The target was the HTH-type transcriptional regulator ImmR, from Clostridia.

Target sequence: MAFAERLTRLRERKGLTQEDLAKKLNISRSALSLWEIGKREPNFETTTKIADFFGVSVDYLLGRTDDPRSLKEKVFDPTYEPTEVDLEELLQIANIRFMGEKLAKQDKDKLLQIAKILWEERRKIKQEEGD

Starting nanobody (VHH), numbered sequentially along the chain: EVQLVESGGGLVQPGGSLRLSCAASGRTISTFEMGWFRQAPGKGRELVASINPGGSHTYYPDSVEGRFTISRDNAKRMVYLQMNSLRAEDTAVYYCAADDLGPPRKPDYYWGQGTQVTVSS

Predicted structure:
Amino acid sequence: MAFAERLTRLRERKGLTQEDLAKKLNISRSALSLWEIGKREPNFETTTKIADFFGVSVDYLLGRTDDPRSLKEKVFDPTYEPTEVDLEELLQIANIRFMGEKLAKQDKDKLLQIAKILWEERRKIKQEEGD
Amino acid sequence: EVQLVESGGGLVQPGGSLRLSCAASGRTISTFEMGWFRQAPGKGRELVASINPGGSHTYYPDSVEGRFTISRDNAKRMVYLQMNSLRAEDTAVYYCAADDLGPPRKPDYYWGQGTQVTVSS
């Protein structure tokens, strides 16, 4: 299970025993042992504490991605090449100001719709020019 | 594959400072957790600093916390260790290490050749 393997790997790379990590996170060592053998998973609050302690994203810890970085960390990495999906994700998680005002969720959705329309129109023009 | 080359080691008096550098070549290190380990004569390797792939999170054991600072520059493929208030017990060979947190199930460490740090009056 990705969570169990990643948790064990991250802990061992710090040179921490299960007891050491449990003390640092104020969690039960017996619970930690069960998580590392894949018998249980912690609740979201504990998962977040674990991710924060190791400096990895919750999605990485849960095995939803192989990229340990949060979206914020990826955006500030000069070697990162974002994709179309990354823009949509960034807008959902970021407090973004536009024209001096904070964007609400419905404004973000509208901006994404407008961007998609313009992008598809540009793609159609490029196809015609390639003739 | 990643190749790591350390530099900046040397002889320094107690209370002094050194800055170690680690140059990475080959693959980009942007998904790697980077770290510095040390090995004193007759002892095993121990972690002295690590930094997450994004550079926003660092970890230090109690023995060096407050004296050592790790940093990274992913664009330049560099990792640094600033060591202040050095003590005789900091004498060791220091190794740069890279752990690719990205894919695969097995841990893969890449290691540099090491650089000697000697703290002596």

All structures and outcomes described here came from a structure prediction model, and none was measured.

The first trial combined Y59F in the binder's CDR2 with G102T in CDR3. Predicted affinity was essentially unchanged, so the starting design remained the parent sequence. Phenylalanine lay against target K14 and F53 as tyrosine had, suggesting that the ring mattered more than its hydroxyl, while position 102 still only grazed the target. Elsewhere, binder R105 gained a salt bridge to target E5 but approached the like charge of target R9, which lost its backbone hydrogen bond with binder D100.

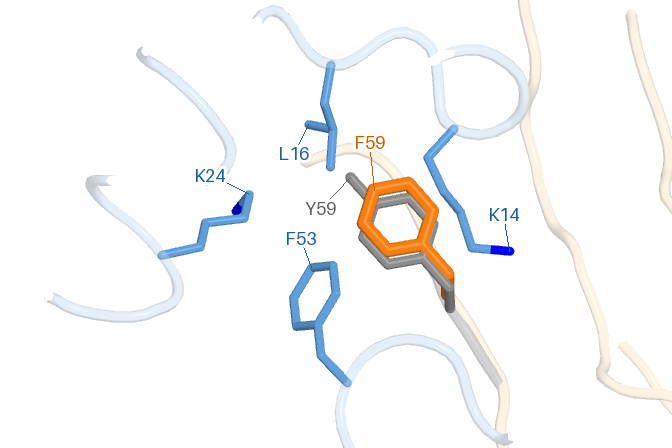
Y59F beside target K14, L16, K24 and F53, with the old side chain in gray, the new one in orange and target residues in blue. Each close-up shows one of several predicted models, with close polar atoms joined by dashes; a bond that most other predictions lack is treated as absent in the text.

The replacement Y109L, in CDR3, gave a better predicted binder and was carried forward. Leucine rested on target R13 just as tyrosine had, so this contact did not seem to need an aromatic ring. The hydrogen bond from binder N52 to target E73 disappeared, and the contacts offered no clear reason for the gain.

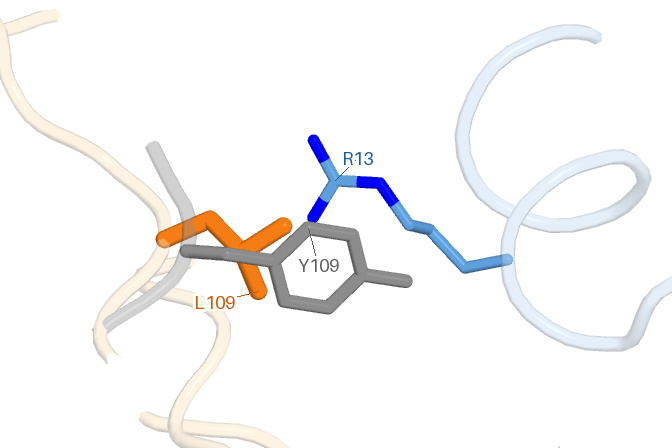
Y109L beside target R13.

With T31E in CDR1, predicted affinity stayed about level, and the parent sequence was kept. Threonine had packed against target P68, whereas glutamate only brushed P68 and R69, forming no salt bridge with the arginine. Binder P53 also lost its packing against target P68, at little apparent cost.

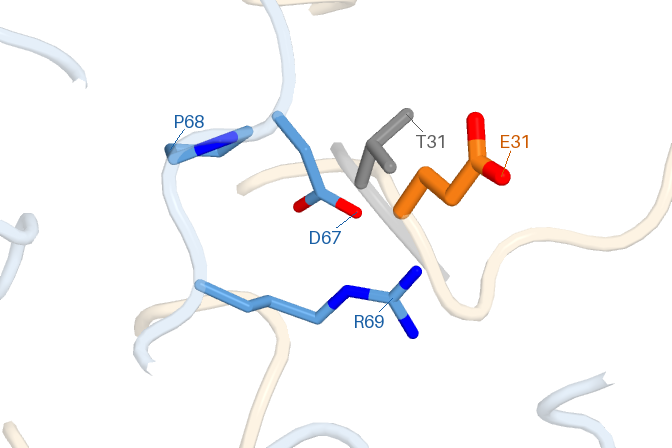
T31E with target D67, P68 and R69.

Pairing S30N in CDR1 with L101V in CDR3 decreased predicted affinity sharply, and both were discarded. Binder L101 had nestled against target L10, Y60 and P68. Valine, a carbon shorter, kept the backbone hydrogen bond to Y60 but packed only against P68. Binder N30 gained hydrogen bonds to target D77 and T79, and binder N52 regained its bond to target E73. The lost hydrophobic contact probably outweighed these polar gains, although neither replacement was tested alone.

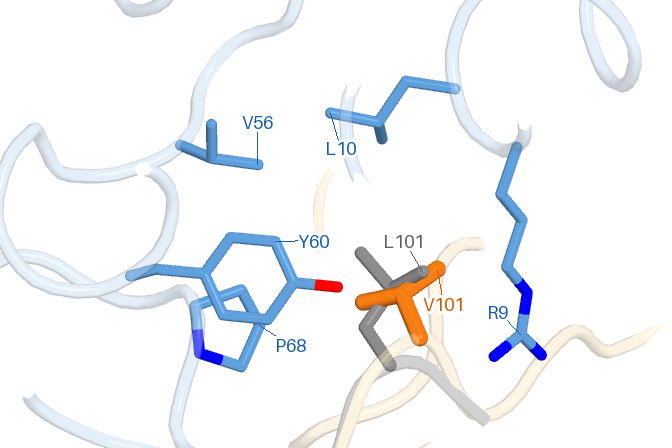
L101V among target R9, L10, V56, Y60 and P68.

The next trial made two CDR3 replacements, L101F and L109F. The result was a poorer predicted binder, which was not kept. Binder F109 still lay on target R13, and F101 still reached target L10, Y60 and P68, but the backbone hydrogen bond to Y60 was gone. Fitting a bulky ring at position 101 may have displaced the loop's backbone.

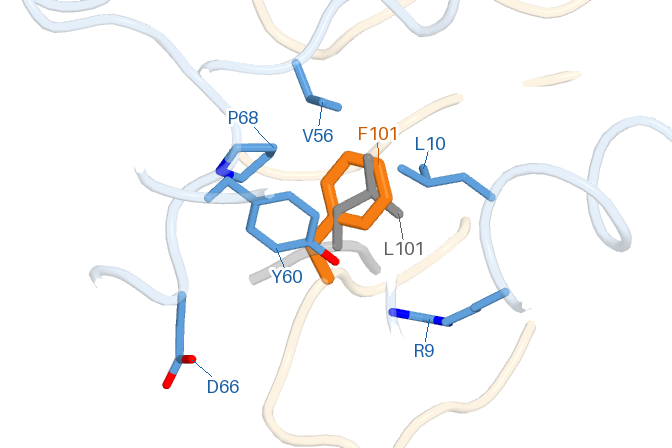
L101F among target R9, L10, Y60, D66 and P68.

When Y59R was combined with L101V, predicted affinity decreased greatly, and the parent sequence stood. Arginine gave up the tyrosine's packing against target K14 and F53 and brought a positive charge close to that lysine, which also lost its contacts with binder L47 and S50. Valine again fell short of target L10. Both replacements plausibly did harm, despite gains that included a salt bridge from binder D108 to target R13.

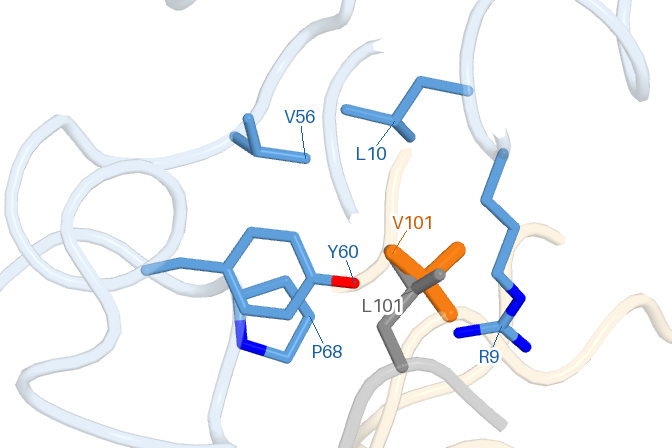
L101V with target R9, L10, V56, Y60 and P68.

S30Q alone made no appreciable difference to predicted affinity and was not adopted. Serine had only skimmed target R69, D77 and T79, while the longer glutamine formed a hydrogen bond to T79. Such a bond at the rim of an interface may earn little, because water can satisfy the same groups.

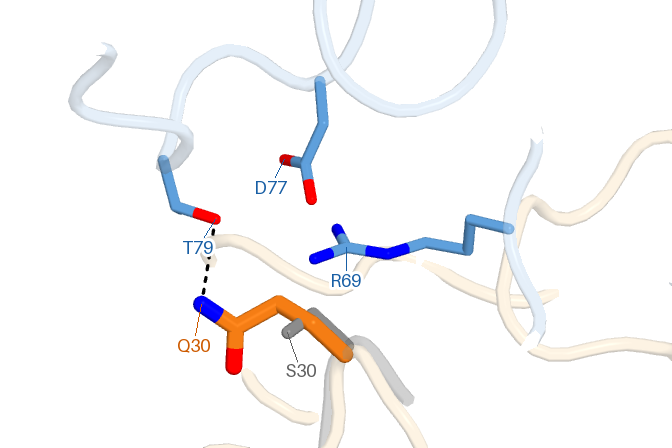
S30Q near target R69, D77 and T79.

Two CDR3 prolines were then exchanged, P103R and P107S. Predicted affinity increased, and both replacements joined Y109L in the parent sequence. Binder P103 had leaned on target D66, whereas R103 made a backbone hydrogen bond to target R9. Binder R105 now packed against R9 too, and binder N52 recovered its bond to target E73. Position 107 had no lasting target contact before or after. Since proline restricts the backbone, removing one or both may have let the loop settle against target R9.

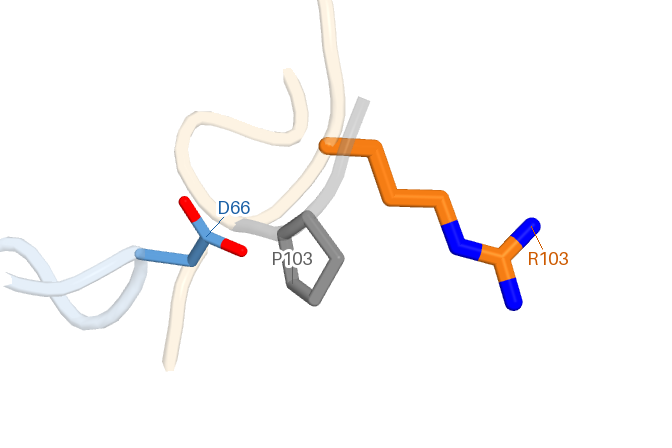
P103R beside target D66.

S30A together with L101K produced a far poorer predicted binder and was dropped. The model could not place this variant on the target reliably, so its contacts could not be read. In the parent sequence, L101 sat among target R9, L10, Y60 and P68. Lysine would put a positive charge in this largely hydrophobic site, next to an arginine, which seemed a likelier cause than the loss of the peripheral serine.

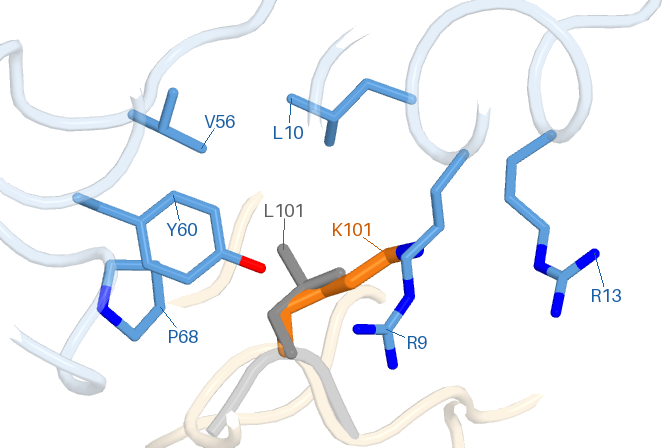
L101K, with the variant laid onto the parent sequence's pose, among target R9, L10, R13, Y60 and P68.

The combination of S30K in CDR1 and N52Y in CDR2 brought a large decrease in predicted affinity and was also set aside. Again, no dependable binding arrangement emerged. Binder N52 had fitted against target G55, hydrogen bonding to its backbone and to target E73. Tyrosine may have been too large for that space, though the lysine could have contributed.

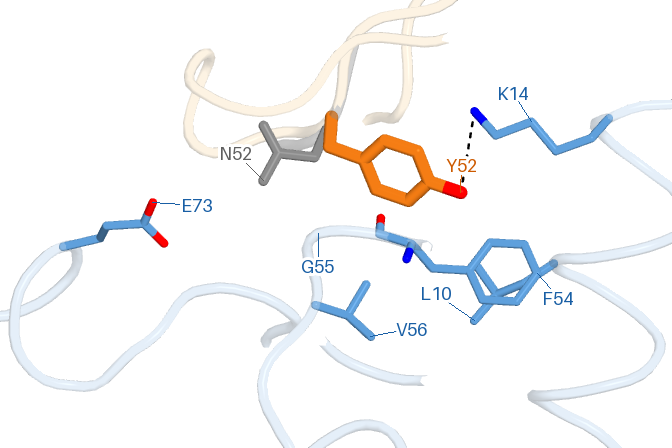
N52Y with target K14, F54, G55, V56 and E73.

After P53L in CDR2, predicted affinity decreased, so proline was retained. Leucine still contacted target P68 and R69, but binder T31 lost its packing against target P68, as did binder N52 against target G55. The compact, rigid proline probably helped to seat these neighbors.

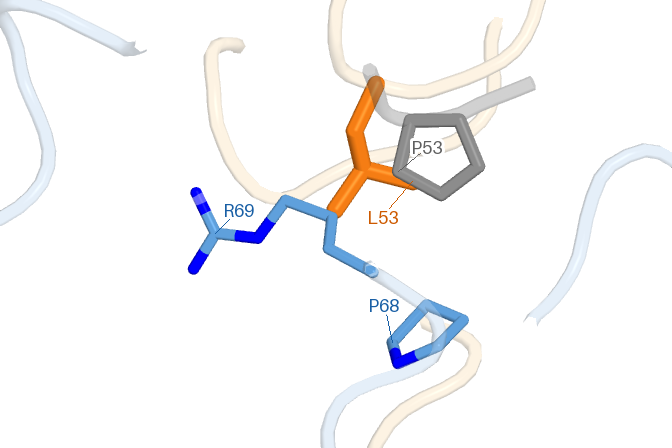
P53L beside target P68 and R69.

A variant carrying S30Y and L101A was a much poorer predicted binder and went no further. Tyrosine gained packing against target D77. Alanine held on to target Y60 and P68 but no longer reached R9 or L10, and binder T31, N52 and R105 lost packing as well. As with valine, a shorter side chain at position 101 appeared to leave the site underfilled.

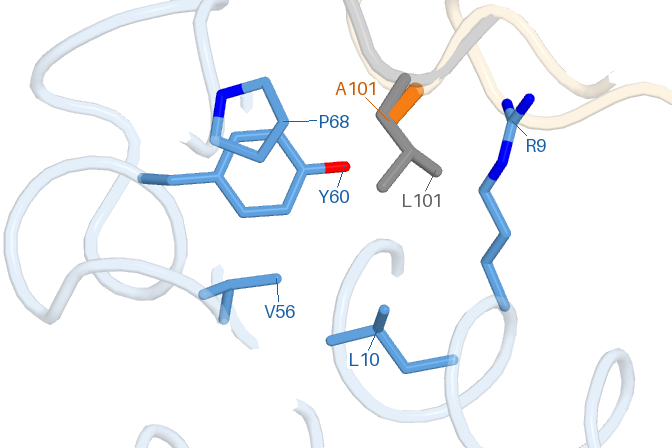
L101A among target R9, L10, V56, Y60 and P68.

The same positions were next changed by S30D and L101M. Predicted affinity decreased, and neither was kept. Aspartate hydrogen bonded to target T79 but sat near the negative charge of target D77. Methionine preserved the contacts with target Y60 and P68 while losing R9 and L10, and R9 also parted from binder D100, R103 and R105. This suggested that leucine's branched shape mattered along with its hydrophobicity, although repulsion at position 30 may have shared the blame.

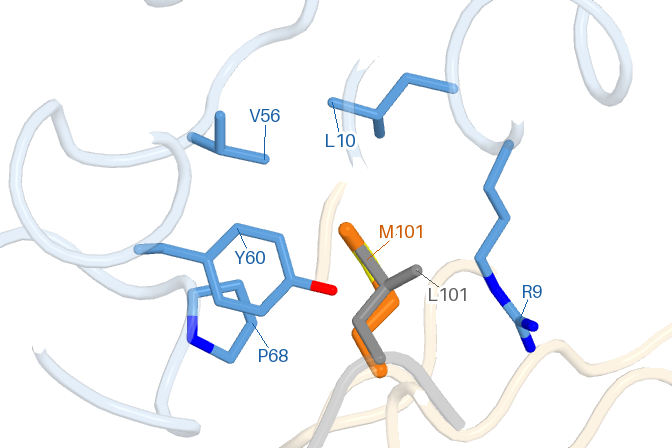
L101M among target R9, L10, V56, Y60 and P68.

T31W with R103E made a poorer predicted binder, leaving the parent sequence in place. Where threonine had packed only against target P68, tryptophan spread across D66, D67, P68 and R69 and hydrogen bonded to D67. Binder E103 kept the backbone hydrogen bond to target R9, but binder R105 no longer lay against that residue. The contacts did not reveal which replacement was responsible, but the broader footprint at position 31 was not enough to make the pair favorable.

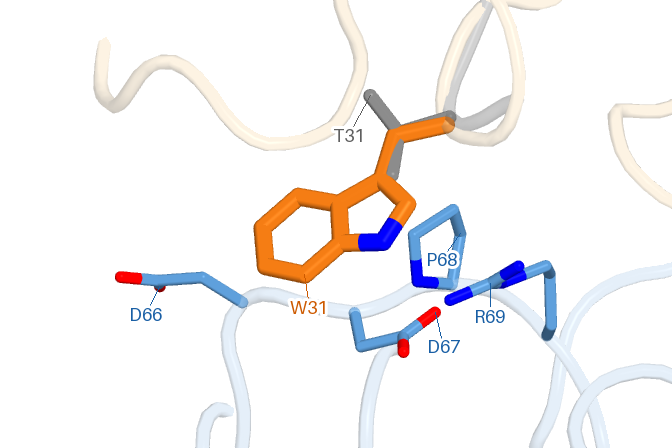
T31W with target D66, D67, P68 and R69.

Introducing T31Y in CDR1 and H57W in CDR2 decreased predicted affinity steeply, and the pair was rejected. Histidine had hydrogen bonded to the backbone of target D52 and F53. Tryptophan lay over target F53, F54 and G55 without those bonds, and binder S50 lost its bond to target K14. The tyrosine at position 31 packed against target D67 in place of P68. Trading well-placed hydrogen bonds for bulk at position 57 was a plausible cause, though it was not isolated.

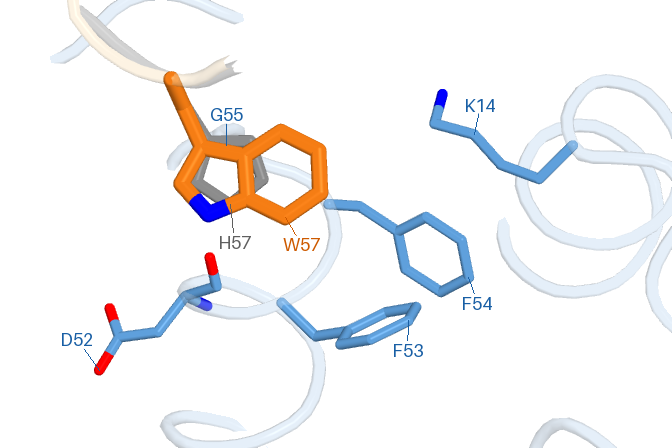
H57W with target K14, D52, F53, F54 and G55.

The single replacement N52D yielded a poorer predicted binder, so asparagine stayed. Aspartate has nearly the same shape and still touched target G55, but it lacks the amide's hydrogen bond donor. The bonds to target G55 and E73 were lost, and a negative charge now faced E73. Binder H57 also loosened from target F53 and F54. Lost hydrogen bonding and charge repulsion probably acted together.

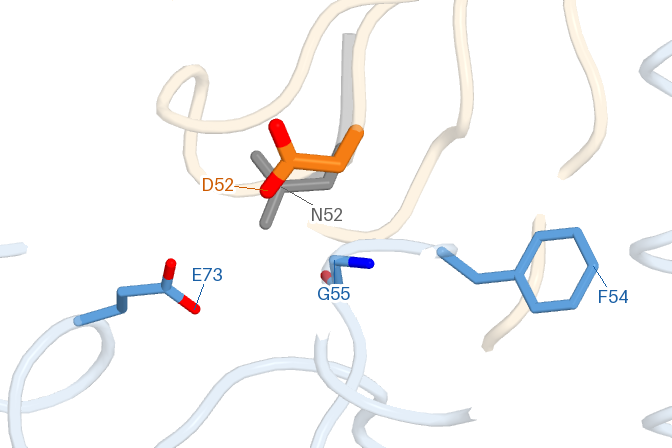
N52D near target F54, G55 and E73.

H57N in CDR2 and G102A in CDR3 together increased predicted affinity, and both entered the parent sequence. Unlike tryptophan, asparagine preserved the hydrogen bonds to the backbone of target D52 and F53. It still packed against target G55, though no longer against F54. Alanine, like glycine before it, made only glancing contact with target D66 and P68. A smaller polar group at 57 or a stiffer loop at 102 might have helped, but the contacts did not settle the matter.

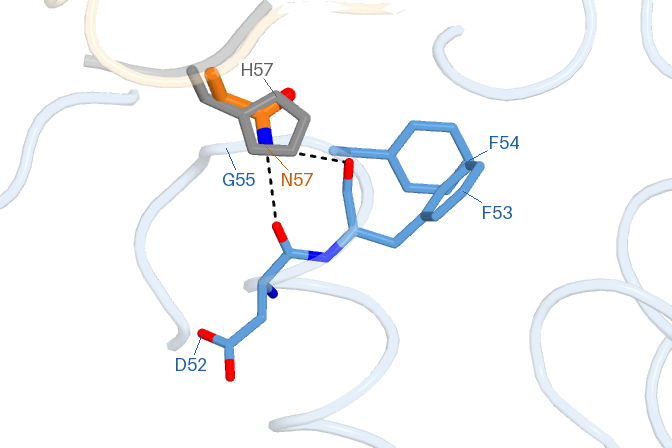
H57N with target D52, F53, F54 and G55.

G54Y in CDR2 left predicted affinity about where it was and was not taken up. Glycine had scarcely met target E73, whereas tyrosine packed against target E73 and F76. As with S30Q, extra contact at the edge of the site brought no evident benefit.

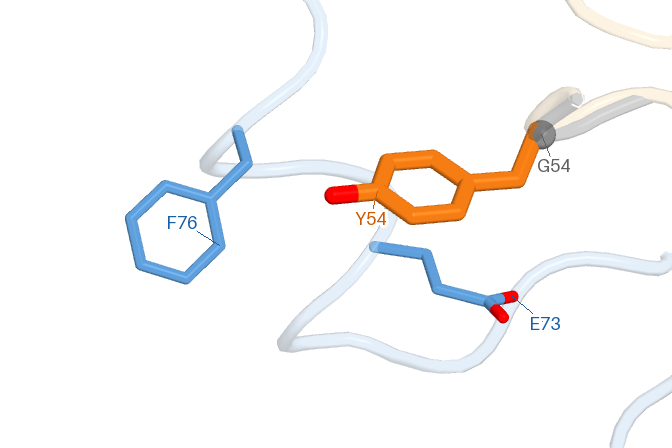
G54Y beside target E73 and F76.

The best design overall carried H57N, G102A, P103R, P107S and Y109L. It was a far better predicted binder than the starting nanobody, and its interface was modelled with confidence.

Final sequence: EVQLVESGGGLVQPGGSLRLSCAASGRTISTFEMGWFRQAPGKGRELVASINPGGSNTYYPDSVEGRFTISRDNAKRMVYLQMNSLRAEDTAVYYCAADDLARPRKSDLYWGQGTQVTVSS

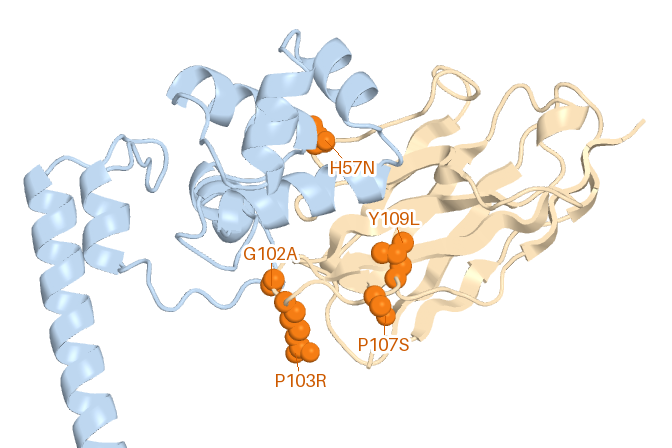
The whole final complex, with the target in pale blue, the binder in pale orange and the side chains that differ from the start as orange spheres.

Against ImmR, the predictions favored leucine at binder position 101, set among target R9, L10, Y60 and P68. Every variant with a shorter, aromatic, unbranched or charged residue there fared worse, although each also carried a second replacement. Nearby, the best design engaged target R9 and R13 through salt bridges from D99, backbone hydrogen bonds from D100 and R103, and packing from R105 and L109. Leucine was preferred to tyrosine at 109, and arginine at 103 with serine at 107 was preferred to the two prolines.

In CDR2, the predictions favored compact polar side chains able to hydrogen bond to the target backbone, with asparagine at 52 and 57, supported by proline at 53. Target K14 was held by binder E33, L47, S50 and an aromatic ring at 59. The results argued against a positive charge at binder position 59, a negative charge at 52 and, less directly, large rings at 52 or 57. Adding contacts at binder positions 30, 31 and 54 brought no increase in predicted affinity in the variants tried.